Mutating a minibinder against DinB

The target was the damage-inducible protein DinB from Heyndrickxia ginsengihumi.

Target sequence: MNELAKQLVRYHIWANQQLISHLKTLPSELFHTKVESVFPTLAETFGHIISVDYVWLSRINKEKPSKIQKWTFQTVAEVEKALSELKMKYKLMFQKEDDITRMVSYKNTKGELFTQTLFELIQHIVNHGTYHRGNLAAMIRQLGYQGTSTDYITFLRIQNS

Starting binder sequence: MAGRKLSEAELRELARELAEMVREDNDGRFTPEDEEALIRLAKQYLSPAEVAIFRAFLEEERR

The predicted pose of the binder on its target:
Amino acid sequence: MNELAKQLVRYHIWANQQLISHLKTLPSELFHTKVESVFPTLAETFGHIISVDYVWLSRINKEKPSKIQKWTFQTVAEVEKALSELKMKYKLMFQKEDDITRMVSYKNTKGELFTQTLFELIQHIVNHGTYHRGNLAAMIRQLGYQGTSTDYITFLRIQNS
Amino acid sequence: MAGRKLSEAELRELARELAEMVREDNDGRFTPEDEEALIRLAKQYLSPAEVAIFRAFLEEERR
């Protein structure tokens, strides 16, 4: 169980890094170019992925609630730096966790109380990232550029080689 | 923070792994500023006793 959750998080980090590496090869102005999508730019879309990771990690760790503030990323390098910190937070979390089925309680922005297992929250983080990485892939194509693979099976094949 | 208590051996390995992650992202460098950033981060998860041990092992990684 714990190993499956770790694998999901490794995938999530890998998939974000694939897009970061790919975006570094594209003209830098594309990061802020408006596209008709859920969020108007690549920067805001990636910022949402990163922000949601931080919010859930703070809830899991019972940290002081952080507001979901719009993360303003000026460059892809800033996203990469945030991802590096998140990677370390996930490592620390897994070192301290011995029961992935423990219940985590949190309040939404309206103050309503909810409870899920740690594993369910990890699934949500990874699924949420995958959803918005699909938006990023579509936006890159609309901007006239090739995408890069973030398929889960691609990740698994690399881990097995 | 709550959670399971880490052994000295586990804290040594954690310090090694986190320092390696920093080096991977920083052209092989692990600076005093990186060390302090890792300690601030570790305090969110580790007890004061664990932080003290972790810091000693992290200093060994700084060479």

Every structure and binding outcome described here was computed rather than measured.

The first candidate was L41->A/L46->I. Binder L41, on helix 2, had rested against target M88, K89 and L92, and loop residue L46 against target K96. Scoring suggested far poorer binding. No reliable complex emerged, though alanine may have left a hydrophobic patch uncovered.

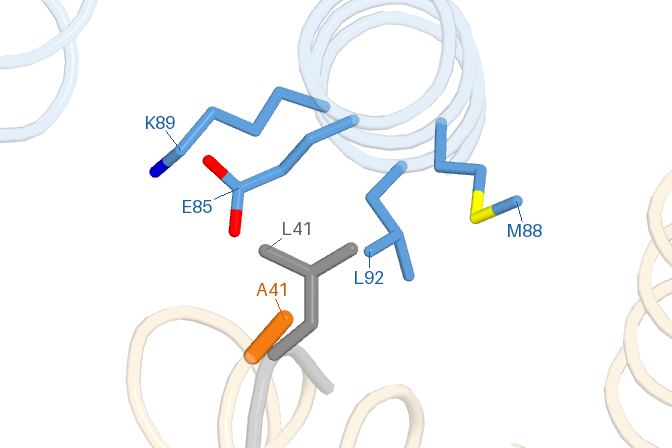
L41->A overlaid on the earlier pose, with the old side chain gray, the new one orange, and target E85, M88, K89 and L92 blue. Dashes in these pictures mark polar contacts in a single prediction; only those that persist from model to model count as bonds in the text.

In M21->Y/L46->E, the helix 1 methionine had touched target K87 and M88, and the leucine target K96. The pair was predicted to reduce binding sharply. Its placement was uncertain, so neither the rigid ring nor the new charge could be singled out.

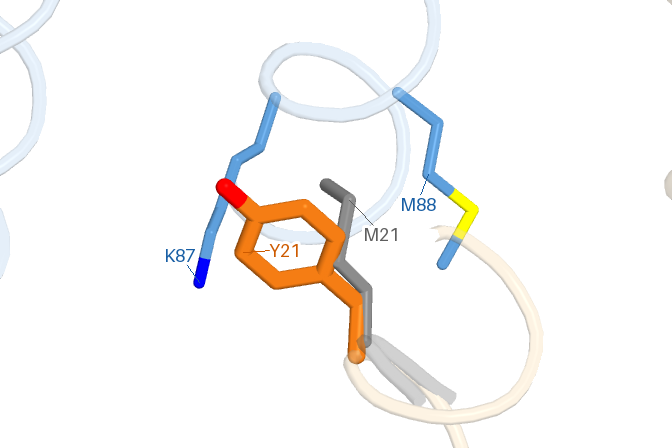
M21->Y overlaid on the earlier pose, beside target K87 and M88.

G3->D/L14->H changed a loop glycine that grazed target K96 and a helix 1 leucine lying against target K91, L92 and Q95. Predicted affinity fell far below the working design's. No dependable pose resulted; polar histidine plausibly suited that site less well than leucine.

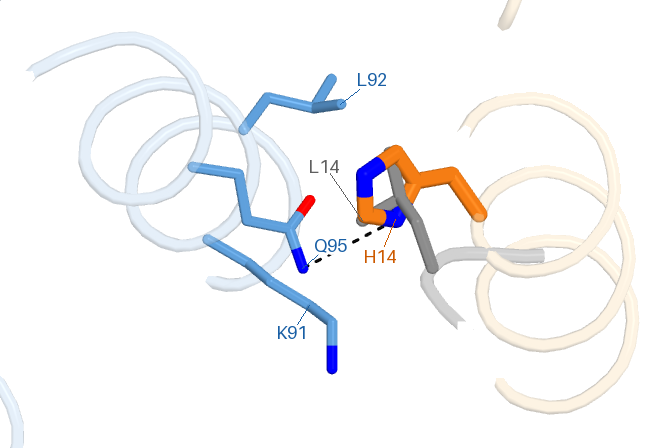
L14->H beside target K91, L92 and Q95.

L14->Y/E50->Y replaced the same leucine and the helix 3 glutamate that formed a salt bridge with target K96. This variant was expected to associate much less readily. Its contacts were unresolved, but tyrosine lacks the charge for that bridge and may have crowded binder position 14.

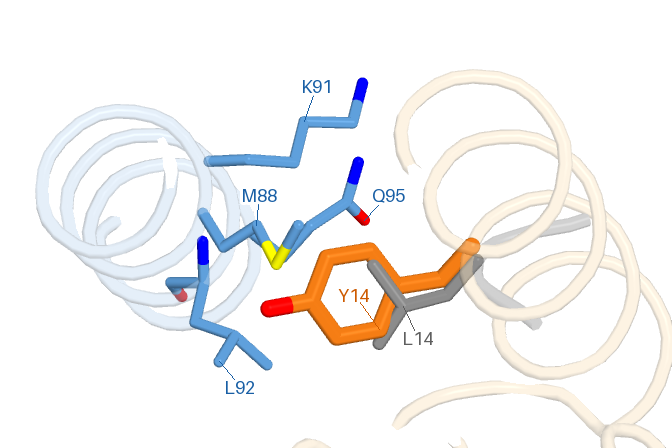
L14->Y overlaid on the earlier pose, near target M88, K91, L92 and Q95.

M21->Y/Y45->R altered the methionine beside target K87 and M88, and the helix 2 tyrosine spanning target N61, K89, L92 and M93. In short, much worse binding was predicted. No convincing pose emerged, though arginine probably made a poor substitute for a ring covering hydrophobic residues beside a lysine.

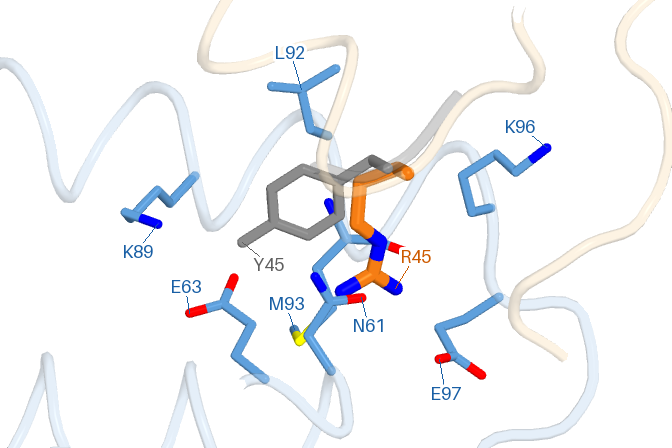
Y45->R overlaid on the earlier pose, near target N61, K89, L92 and M93.

In L6->T/Q44->H, the loop leucine had contacted target Q95 and K96, while the helix 2 glutamine hydrogen-bonded to target K89 and, through its backbone, N61. The computed effect on binding was strongly detrimental. Without a trustworthy structure, the cause stayed open.

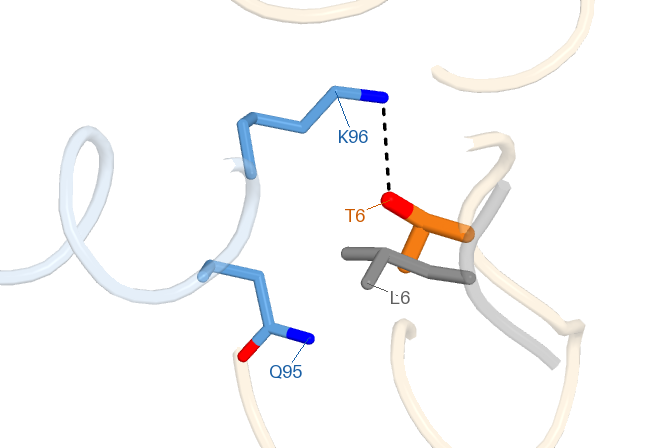
L6->T beside target Q95 and K96.

L41->Y/Y45->I changed helix 2 neighbors that shared target K89 and L92. The calculations pointed to far poorer binding. The binder could not be placed reliably, but both replacements were largely hydrophobic, suggesting that shape mattered too.

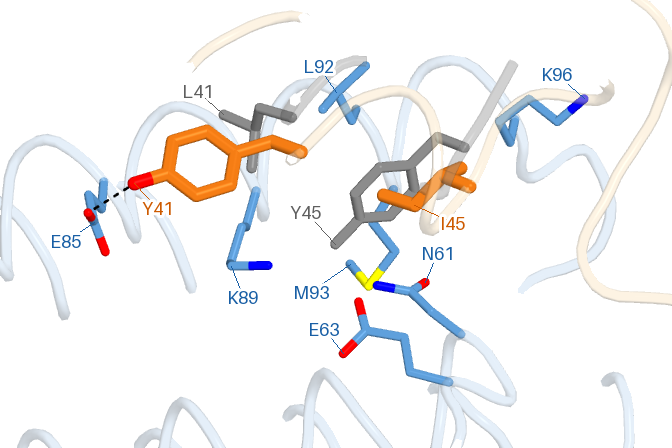
L41->Y/Y45->I near target N61, E85, K89, L92 and M93.

K5->R/E50->K replaced a loop lysine that skimmed target K96 and the glutamate paired with it. In this binder, the mutations greatly reduced predicted binding. No pose was convincing, although turning an attraction to target K96 into repulsion was a plausible cause.

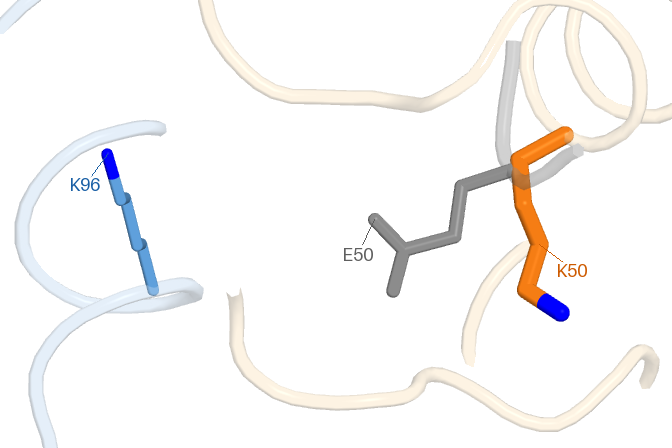
E50->K beside target K96.

In V22->I/L46->Q, the helix 1 valine had touched target M88, and the leucine target K96. Modelled affinity dropped steeply. Isoleucine still met target M88, glutamine only brushed target L92, and binder L14 and L41 both lost L92, with L41 gaining target E85. Poorer hydrophobic coverage may have been responsible.

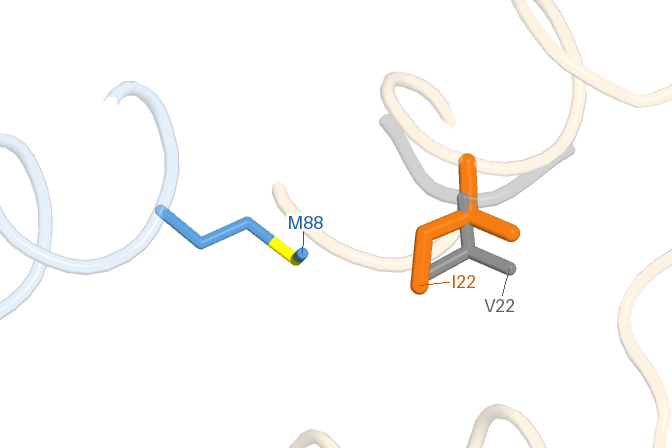
V22->I beside target M88.

L41->I/Q44->E changed the leucine on target M88, K89 and L92, and the glutamine bonded to target N61 and K89. The variant was predicted to associate more readily, and it became the working design. Binder I41 lay against target E85 and M88, while binder E44 kept the backbone bond and formed a salt bridge with target K89, despite the like charge of target E63 nearby. Binder D25 gained a bridge to target K87, and binder L46 picked up target L92 as binder L14 lost it. Better charge pairing probably helped, though neither mutation was tested alone.

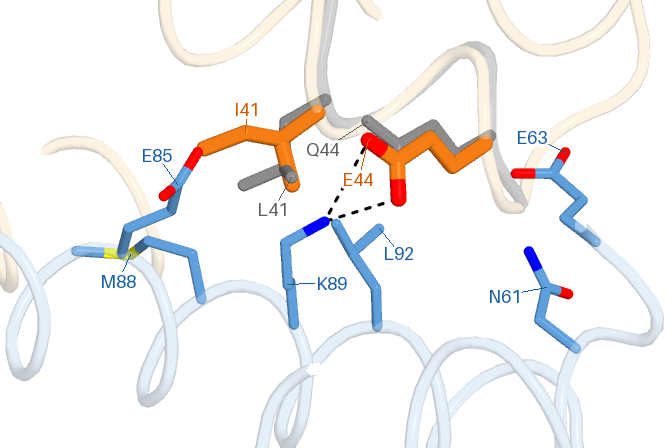
L41->I/Q44->E among target N61, E63, E85, M88, K89 and L92.

A2->H/E13->Q altered a loop residue and a helix 1 residue, neither in steady contact with the target. The prediction was essentially no change in binding, so the working design was kept. Histidine reached target E63, apparently to little benefit, and glutamine found no lasting partner.

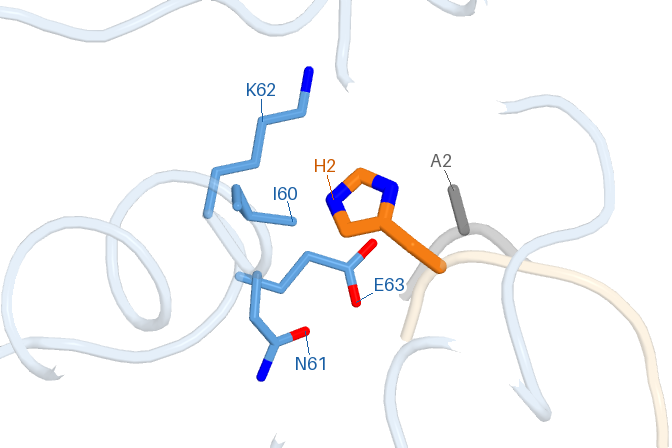
A2->H near target I60, N61, K62 and E63.

In M21->L/V22->E, the methionine had rested on target K87 and M88, while the valine now only grazed M88. The predicted effect on binding was severely unfavorable. Leucine scarcely reached the methionine's partners, and glutamate pressed against target M88, where a charge beside a nonpolar side chain was probably costly.

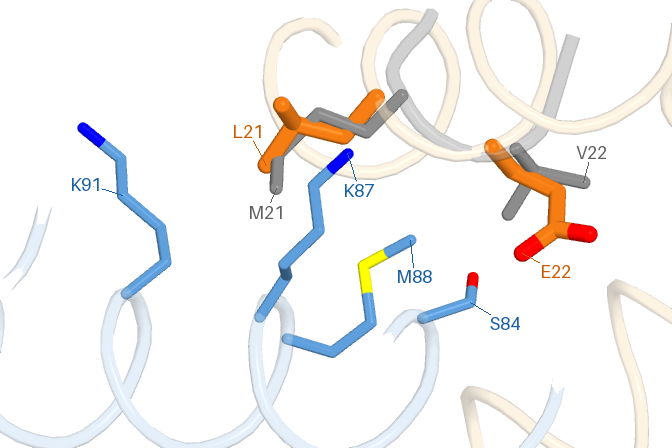
M21->L/V22->E near target S84, K87, M88 and K91.

Next came R4->Q/E17->D. The loop arginine had hydrogen-bonded to target Q95 and K96 and leaned on K96 and D98; the helix 1 glutamate had bridged to target K91. Scoring suggested poorer binding. The hydrogen bonds and bridge survived, and binder L14 regained target L92, but contact with target D98 disappeared. Losing a positive charge near that aspartate, or shortening the glutamate, may have mattered.

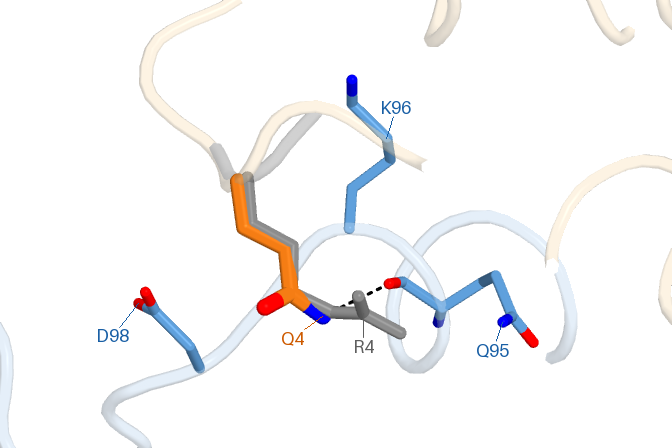
R4->Q beside target Q95, K96 and D98.

M21->F/L38->R replaced the methionine on target K87 and M88 and a helix 2 leucine also on M88. The pair cut predicted binding heavily. Phenylalanine met target S84 and K87, while arginine kept M88 and hydrogen-bonded to S84. Despite gains elsewhere, binder D25, L14 and L18 lost target S84, Q95 and L92 respectively, suggesting that the larger residues disturbed the fit of helix 1.

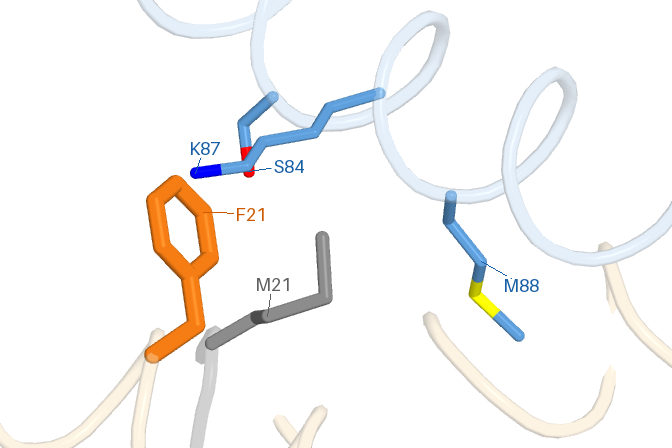
M21->F beside target S84, K87 and M88.

L38->W/A42->Y changed helix 2 residues touching target M88 and L92 respectively. Computed affinity fell far below the working design's. No reliable arrangement was found, perhaps because the rings were too large for these sites.

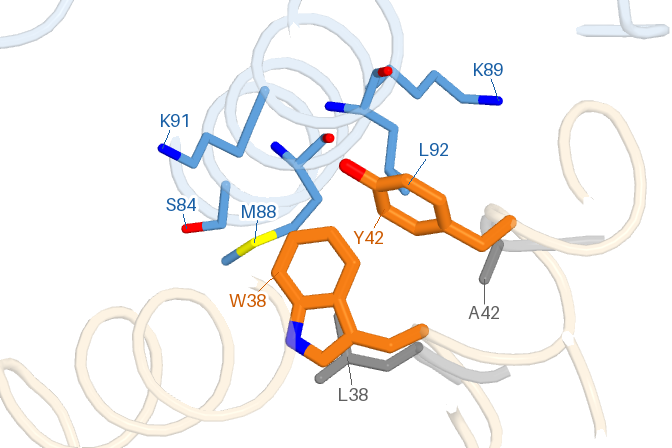
L38->W/A42->Y overlaid on the earlier pose, near target S84, M88, K89, K91 and L92.

In L14->S/Y45->W, the leucine had contacted target K91 and Q95, and the tyrosine target N61, K89, L92 and M93. This candidate was expected to associate far less readily. Serine hydrogen-bonded to target Q95, tryptophan exchanged target K89 for K96, and binder R4 stopped packing against K96. The new bond probably could not repay the leucine's lost packing, though tryptophan may also have contributed.

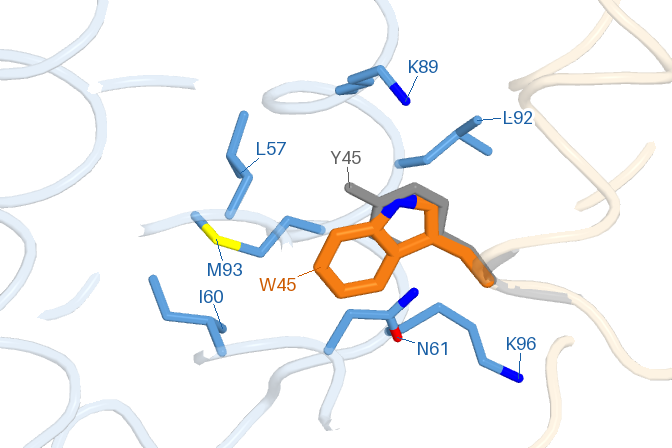
Y45->W near target N61, K89, L92, M93 and K96.

A2->H/L38->V changed the loop alanine, which lacked a steady partner, and the leucine on target M88. In brief, better binding was predicted, and both mutations joined the working design. The histidine's backbone hydrogen-bonded to target K96, and valine retained target M88. Binder L14 regained target L92, while binder M21 left target K87 and M88. Since A2->H had appeared in a neutral candidate, the smaller valine may have let the helices settle more favorably, but it was never isolated.

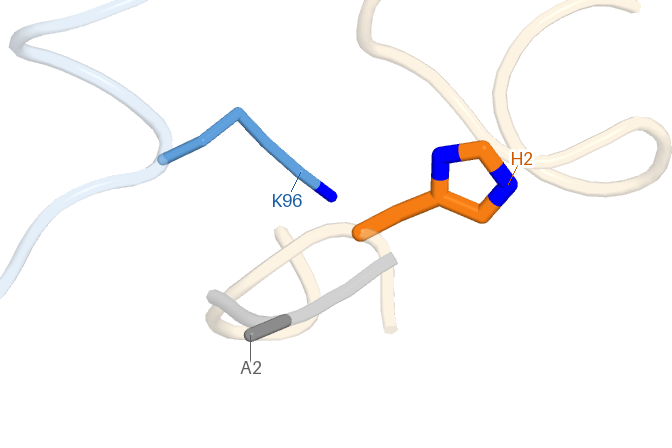
A2->H beside target K96.

E17->L/V22->E replaced the glutamate bridged to target K91 and the valine lightly touching target M88. The modelled effect on binding was highly detrimental. Leucine found no steady partner, and binder L14 lost target K91 and Q95, although binder M21 recovered target K87 and M88. The new glutamate again lay against target M88, so a misplaced charge and a broken bridge were both plausible causes.

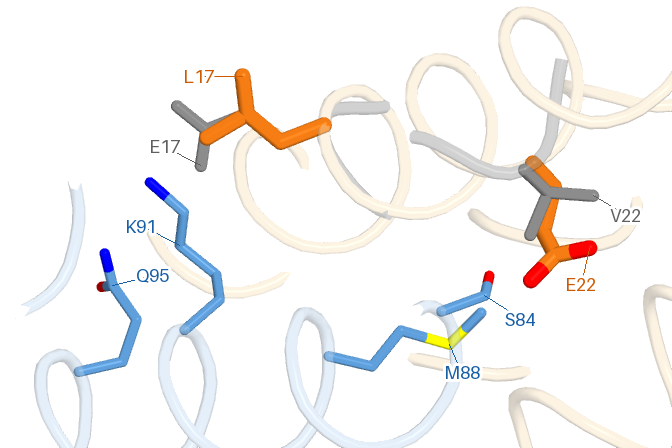
E17->L/V22->E near target S84, M88, K91 and Q95.

The best design overall carried A2->H/L38->V/L41->I/Q44->E, with a confidently modelled interface and better predicted binding than the start.

Final binder sequence: MHGRKLSEAELRELARELAEMVREDNDGRFTPEDEEAVIRIAKEYLSPAEVAIFRAFLEEERR

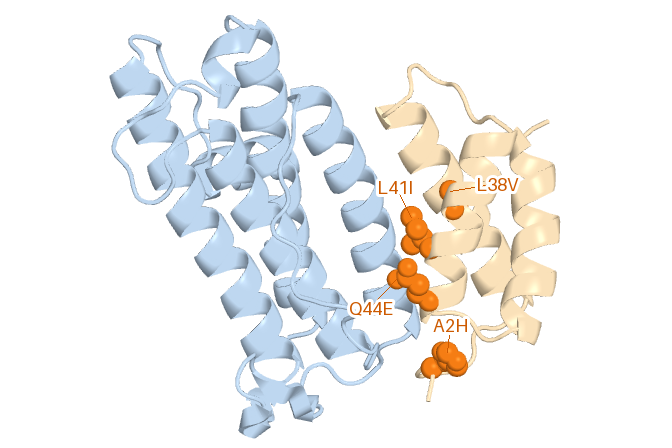
The final complex, with the target pale blue, the binder pale orange and the mutated side chains as orange spheres.

The predictions favored a binder that covered target M88, L92 and M93 with closely fitted hydrophobic side chains: leucines at binder positions 14, 18 and 46, compact branched residues at 38 and 41, alanine at 42 and tyrosine at 45. Around this core they favored complementary charges, with binder E17, D25, E44 and E50 meeting target K91, K87, K89 and K96 respectively, and binder R40 meeting target E85. The binder's opening loop held target Q95 and K96 through hydrogen bonds from H2 and R4 and packing from R4 and L6.

Because mutations came in pairs, lessons about single positions remained inferences. The predictions disfavored candidates with polar replacements at binder positions 14 or 46, bulky residues at 38, 41 or 42, a charge at 22, substitutes for M21 or Y45, or loss of the acids facing the target's lysines.